Target, a mycoredoxin from an unclassified member of the Caldilineaceae: MSDQKDSQVVVYSTTWCPDCIMAKKVLDSMKVDYTDINIEQDPDAVETVLSINNGSRSVPTIVFADGSTLTEPSVVVLRNRIEELSLAG

Starting binder, a nanobody: QVQLQESGGGLVQAGGSLRLSCAVSGSFSRAIIMGWYRQAPGKQREFVASIVLDRVALYRDSVKGRFTISRDNAKNTVYLQMNSLKPEDTAVYYCNANVNGLDGYYGYGNYWGQGTQVTVSS

Predicted starting complex, target first:
Amino acid sequence: MSDQKDSQVVVYSTTWCPDCIMAKKVLDSMKVDYTDINIEQDPDAVETVLSINNGSRSVPTIVFADGSTLTEPSVVVLRNRIEELSLAG
Amino acid sequence: QVQLQESGGGLVQAGGSLRLSCAVSGSFSRAIIMGWYRQAPGKQREFVASIVLDRVALYRDSVKGRFTISRDNAKNTVYLQMNSLKPEDTAVYYCNANVNGLDGYYGYGNYWGQGTQVTVSS
Repeated sequence: MSDQKDSQVVVYSTTWCPDCIMAKKVLDSMKVDYTDINIEQDPDAVETVLSINNGSRSVPTIVFADGSTLTEPSVVVLRNRIEELSLAG
Repeated sequence: QVQLQESGGGLVQAGGSLRLSCAVSGSFSRAIIMGWYRQAPGKQREFVASIVLDRVALYRDSVKGRFTISRDNAKNTVYLQMNSLKPEDTAVYYCNANVNGLDGYYGYGNYWGQGTQVTVSS
């Protein structure tokens, strides 16, 4: 039986990933409710990232509650999407 | 070819419950993201809920706490348990699935069902 979590945002990341750290700092600062999924030891998470990114293991990959995604976004792009979707806490 | 077949819609009184099902069949390796959208008359289609590989569920705020999405990967089926139904939940509910292909190719395949009517009477 798989674990199921409820969140407004899902972040796929790895342990040593500066862009992932930056993305999570933005989410933390805006008090967004998110789930962080480390893909390093998780074949299902890798498959999700590959599917979203057409075969690329790009991180961070971020999935939002409206079904849209962002891959390796800039701070500005990420903040704008969070504000657009009213996800700040 | 990939097909989505929805079931479980109907007429129910306010406060009641319905369980929607959507089976994904055809030529694909794995359903990655499965979800539900709805469209009421005169309104745009709106997101209801989705589930990523039975790990993380995402919900529209207005249904959080009342609706529960789940999936059965052995059956390639997504479910939407709808409790405490309100007249404003009346809509055609559409299943959506994002799948990967059979040959180890990663990419997209975004498919929609034909919809199932949910009507909640007051």

The site combines a helical stretch of the target (D44 to I52), neighbouring strands (V10, Y12, V63) and loops around D6 and A65. Initially, the binder's CDR1 and CDR3 meet the helix, while CDR2 reaches from the helix to the target's N-terminal segment. Numbering is sequential along each chain, not by an antibody scheme. All structures and effects described here are computed, not measured.

## Mutant 1: smaller CDR2 side chains

Introducing L53→V/A57→G/L58→A decreases predicted affinity. Binder L53 originally rests on target D44, L58 on target Q8 and V10, and A57 forms backbone hydrogen bonds with target K5 and S7. The mutant has no reliable pose; lost packing and a floppier backbone may both contribute.

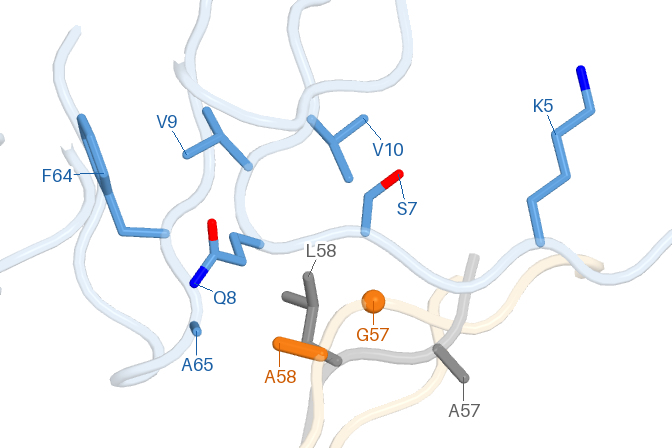
L58→A and A57→G are overlaid on the earlier pose near target K5, S7, Q8 and V10, with old side chains gray, new ones orange and target residues blue. Only one of the repeated predictions is pictured each time, with dashes for its possible hydrogen bonds; the text goes by what most predictions agree on, which may be fewer bonds.

## Mutant 2: moving an arginine

The R30→Y/G107→R mutant underperforms the starting design in predicted binding. Tyrosine cannot replace binder R30's salt bridges to target D44 and E47, and arginine adds bulk where G107 grazes target S51 and N54. Either could matter, but the new pose is uncertain.

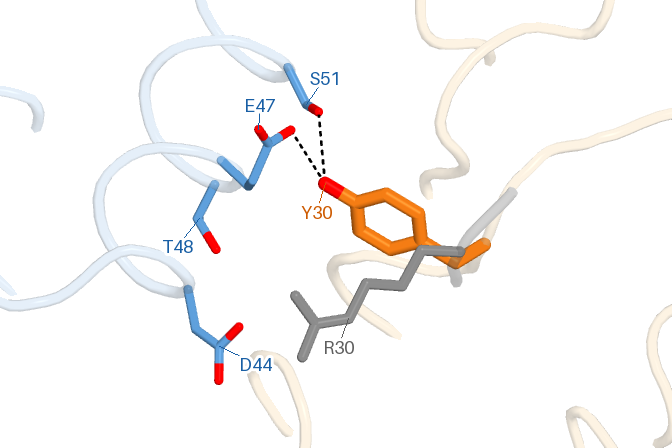
R30→Y is shown with target D44 and E47.

## Mutant 3: positions 32, 52 and 59

For I32→Y/V52→L/Y59→K, predicted affinity rises, and the changes are kept. Binder Y32 exchanges isoleucine's contacts with target E47 and T48 for I52, retaining S51. The longer L52 reaches target Y12 as well as T48. K59 still lies against target D6, but adds a salt bridge to it and a hydrogen bond to target Q4. Fuller packing and charge pairing plausibly outweigh binder R55's lost bonds to target K5 and D42.

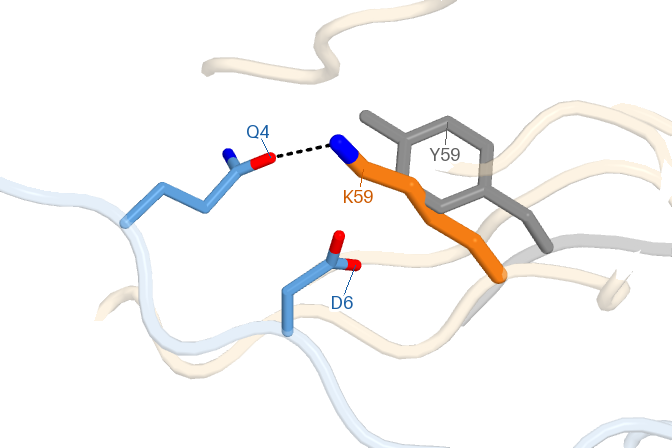
Y59→K is shown with target Q4 and D6.

## Mutant 4: polarity across the loops

Carrying R30→N/V56→M/L58→Q/Y106→H, the binder is expected to attach less firmly, and its placement is unclear. Position 30 loses its charge, while the contacts of binder V56 with target V10 and I37, and of Y106 with the helix end, are put at risk. Glutamine probably suits the nonpolar target V9, V10 and V63 less well than leucine.

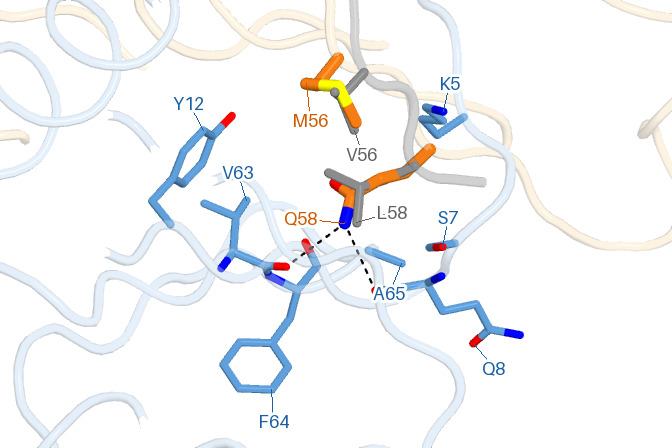
L58→Q and V56→M are shown with target Q8, Y12, V63 and F64.

## Mutant 5: proline and threonine

Per the model, Y32→P/L58→T sharply lowers affinity, leaving no dependable pose. Proline removes the aromatic ring lying on target S51 and I52 and constrains CDR1. Threonine is probably too short and polar to cover the target strands as binder L58 does.

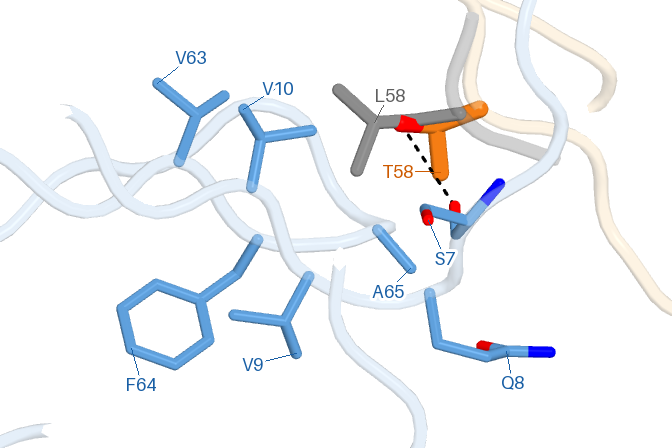
L58→T is shown with target Q8, V9, V10 and V63.

## Mutant 6: positions 54 and 107

In a word, the prediction for D54→Q/G107→L is neutral, so neither change is kept. Binder Q54 preserves the hydrogen bond to target Y12, adds others to target T48 and the D44 backbone, and removes a negative charge near target D42. Losing binder R30's salt bridge to target E47 may offset this. L107 finds no lasting partner.

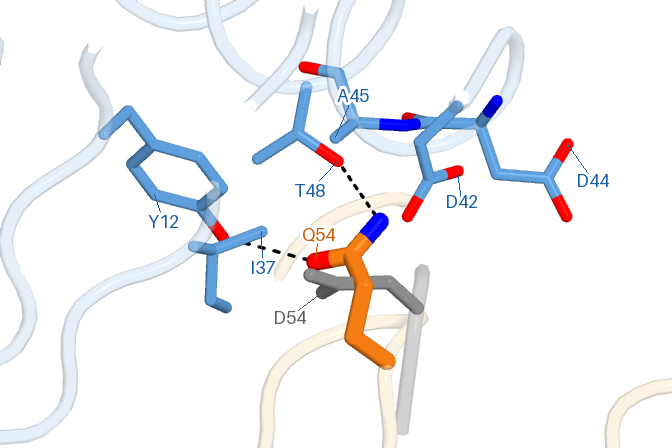
D54→Q is shown with target Y12, D42, D44 and T48.

## Mutant 7: position 56 and CDR3

Introducing V56→T/N98→D/Y106→R/Y108→S increases predicted affinity, making this the best design so far. The changed residues hardly explain why. Binder T56 keeps target V10 but loses I37, D98 grazes target G67, R106 gives up tyrosine's packing on the helix end, and position 108 remains without steady contact. The benefit may be indirect: binder L52 now reaches target V63, and D54 hydrogen-bonds to target T48 while escaping the like charge of D42.

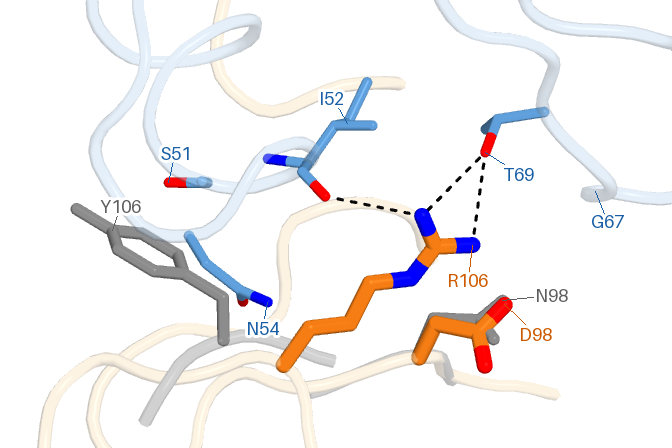
Y106→R and N98→D are shown near target N54 and G67, with the old binder overlaid on the new pose.

## Mutant 8: three aromatic substitutions

The L53→Y/D54→F/Y105→W mutant falls far short of the best design so far in predicted binding, with no credible pose. Phenylalanine cannot make binder D54's side-chain hydrogen bonds to target Y12 and T48, a likely cost. The other changes enlarge side chains lying against target E47 and N54.

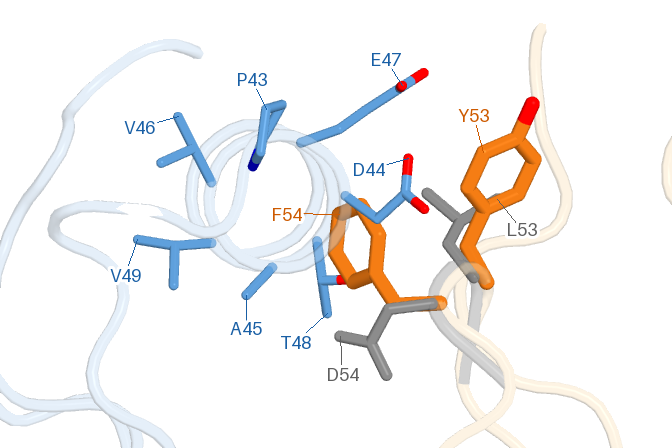
D54→F and L53→Y are overlaid on the earlier pose near target D44, A45, E47 and T48.

## Mutant 9: positions 31 and 105

For A31→I/Y105→H, computed affinity rises, and both changes carry forward. Neither residue at binder position 31 holds a contact, and histidine rests on target N54 just as tyrosine does. Binder K59 gains backbone hydrogen bonding with target S7 while Y32 loses target S51, so the cause remains unclear.

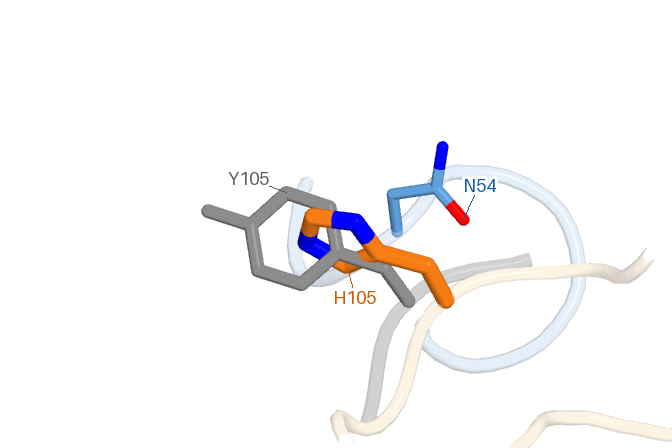
Y105→H is shown with target N54.

## Mutant 10: the middle of CDR2

Carrying R55→Y/T56→A/A57→Y, the binder is predicted to attach far less firmly and cannot be placed reliably. Binder R55 and A57 both meet target Q4, where two new rings may crowd the chain. Alanine also offers less than T56 to target V10 and I37.

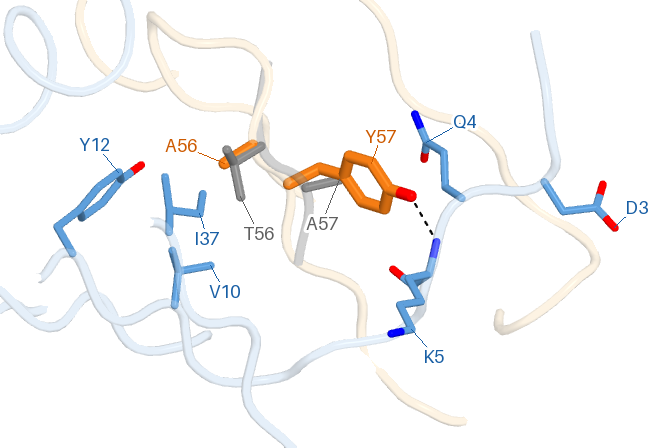
A57→Y and T56→A are shown with target Q4, V10 and I37.

## Mutant 11: CDR2 packing and position 104

Per the model, L52→V/T56→H/L58→N/G104→T greatly lowers affinity. Binder L52, T56 and L58 all converge on target V10, while G104 only brushes target N54. No clear pose emerges, but shortening one leucine and making the other polar probably undoes this nonpolar cluster.

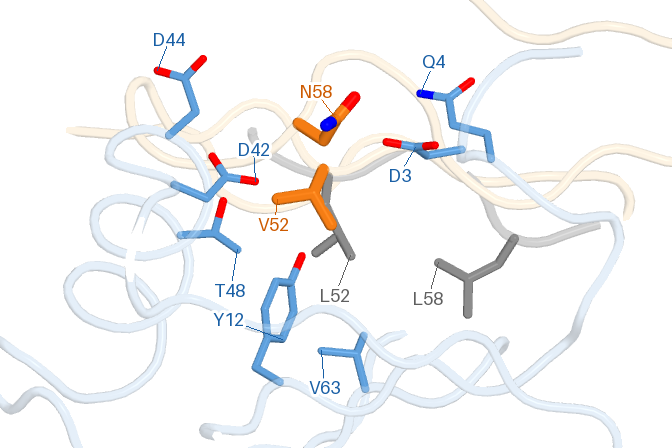
L52→V and L58→N are overlaid on the earlier pose near target Y12, T48 and V63.

## Mutant 12: positions 53, 55 and 56

The modelled verdict on L53→F/R55→K/T56→N is neutral, and the mutant is set aside. Binder F53 lies on target E47 as leucine does, K55 loses the backbone hydrogen bond to target Q4, and N56 keeps target I37 but not V10. These positions appear to allow some variation.

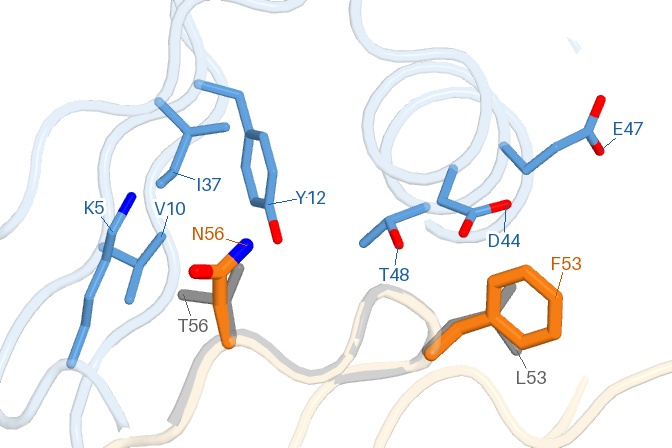
T56→N and L53→F are shown with target V10, I37 and E47.

## Mutant 13: two conservative changes

Introducing S50→A/L52→I decreases predicted affinity. Binder position 50 loses only a glancing contact with target A65. I52 in the binder retains target V10, T48 and V63 but misses Y12, suggesting that leucine's shape matters beyond its hydrophobicity.

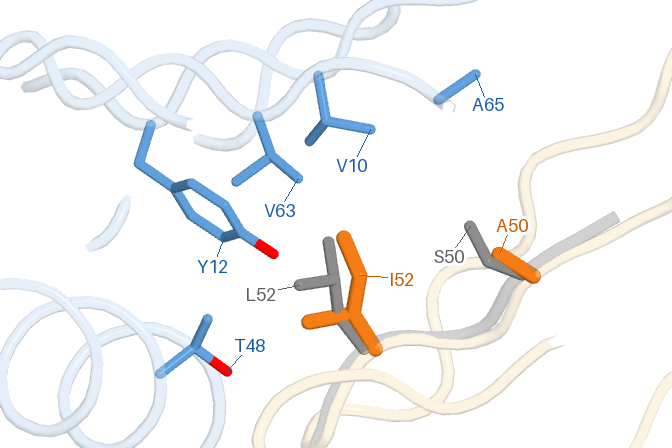
L52→I and S50→A are shown with target Y12, T48, V63 and A65.

## Mutant 14: rings and backbone flexibility

The Y32→W/S50→G/L53→P/H105→F mutant trails the best design so far by a wide margin in predicted binding. Tryptophan may be too large beside target I52, glycine and proline may distort CDR2, and phenylalanine removes polarity beside target N54. Without a trustworthy pose, these remain conjectures.

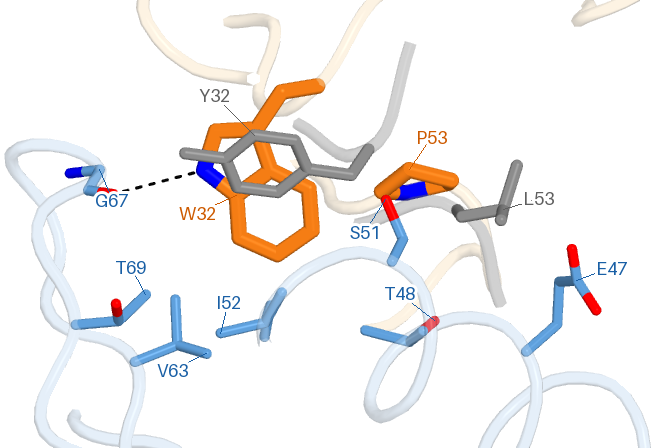
Y32→W and L53→P are shown with target E47, S51 and I52.

## Mutant 15: one change per loop

For Y32→F/L58→P/N100→T, predicted affinity falls steeply and the pose is unresolved. Position 32 loses only a hydroxyl. More disruptive, probably, are proline in place of binder L58, which covers target V9, V10 and F64, and removal of the N100 amide that bonds to the target S51 backbone.

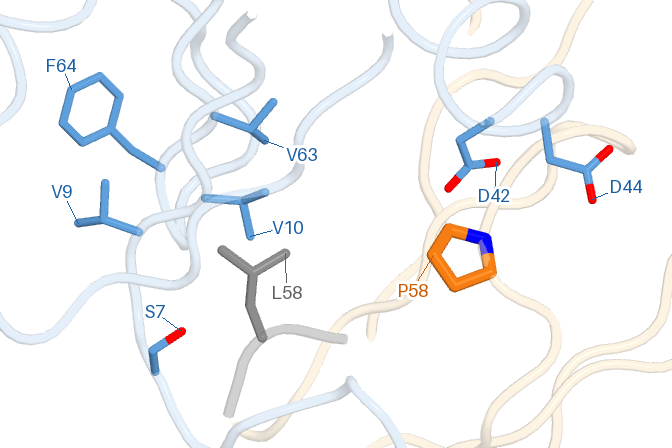
L58→P is overlaid on the earlier pose near target V9, V10 and F64.

## Mutant 16: positions 33, 105 and 107

Carrying I33→N/H105→Y/G107→Y, the binder is expected to attach more firmly, and all three changes are kept. Where histidine meets only target N54, binder Y105 hydrogen-bonds to target E47 and spreads across L50, S51, N54 and G55. Y107 adds a backbone hydrogen bond to target N54, while N33 merely grazes target G67. The earlier tyrosine at 105 lacks this reach before mutant 9, so its fit probably depends on the surrounding changes.

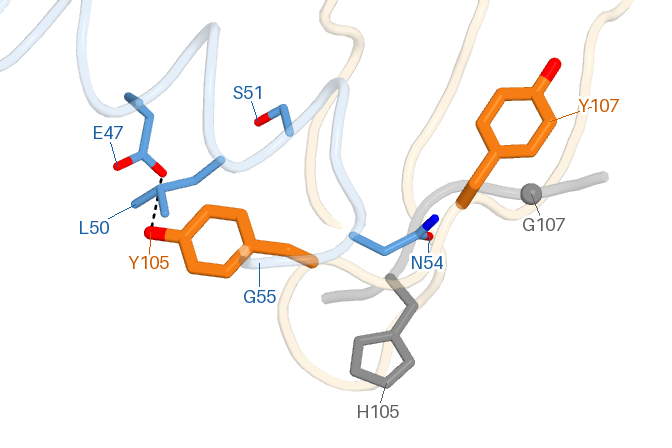
H105→Y and G107→Y are shown near target E47, L50, S51 and N54, with the old binder overlaid on the new pose.

## Mutant 17: three reversions

Per the model, Y32→I/K59→Y/R106→Y markedly lowers affinity. Binder I32 keeps target S51 but loses I52. Y59 retains the backbone pairing with target S7 and bonds to Q4, yet cannot form the salt bridge to target D6. Y106's packing on target N54 seems insufficient compensation, and binder D54 and L58 also lose contacts.

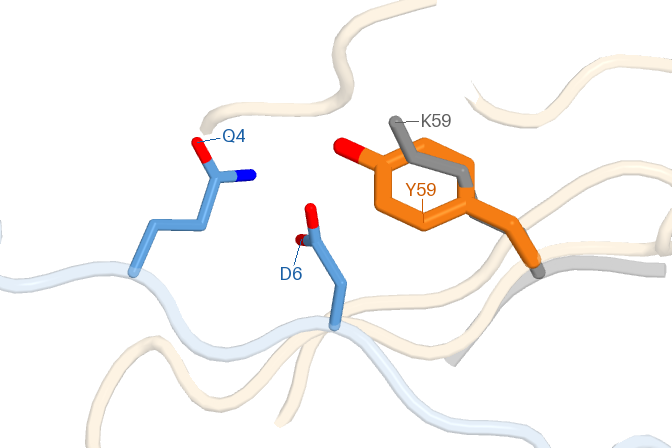
K59→Y is shown with target Q4 and D6.

## What the target asks of a binder

The best design overall is mutant 16, predicted to bind far better than the start: QVQLQESGGGLVQAGGSLRLSCAVSGSFSRIYNMGWYRQAPGKQREFVASILLDRTALKRDSVKGRFTISRDNAKNTVYLQMNSLKPEDTAVYYCNADVNGLDGYRYSGNYWGQGTQVTVSS

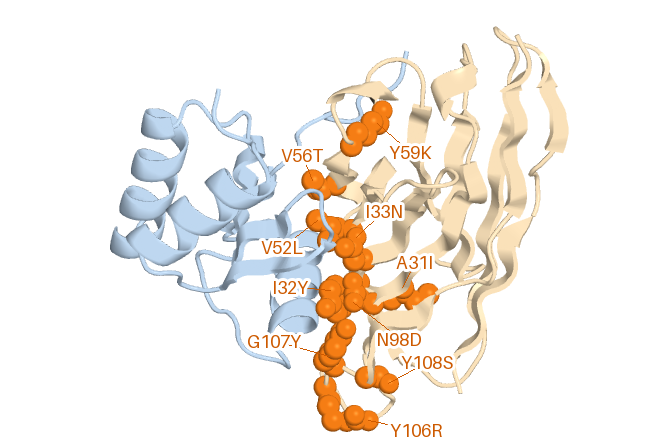
The final complex is shown with the target pale blue, the binder pale orange and side chains that differ from the start as orange spheres.

Because every mutant combines changes, individual preferences are inferences. The predictions favor leucines at binder positions 52 and 58, covering the target's nonpolar strand surface around V10, Y12 and V63. Beside them, position 54 suits a hydrogen-bonding side chain, aspartate or glutamine, facing target Y12 and T48. Positions 53 and 56 look more permissive.

At the acidic margins, the predictions favor positive charge: binder R30 against target E47 and K59 against target D6, with framework K64 pairing with target D33. Along the helix, they favor binder Y32 on target S51 and I52, N100 bonding to target S51, and Y105 spanning target E47 to G55. Framework Y37 and F47 complete the interface at the target's A65–D66 loop.

The changes to avoid are those found in mutants predicted to bind worse: shorter, polar or differently branched replacements for leucines 52 and 58, loss of charge at 30 or 59, aromatic rings at 54, 55 or 57, and prolines in the contacting loops.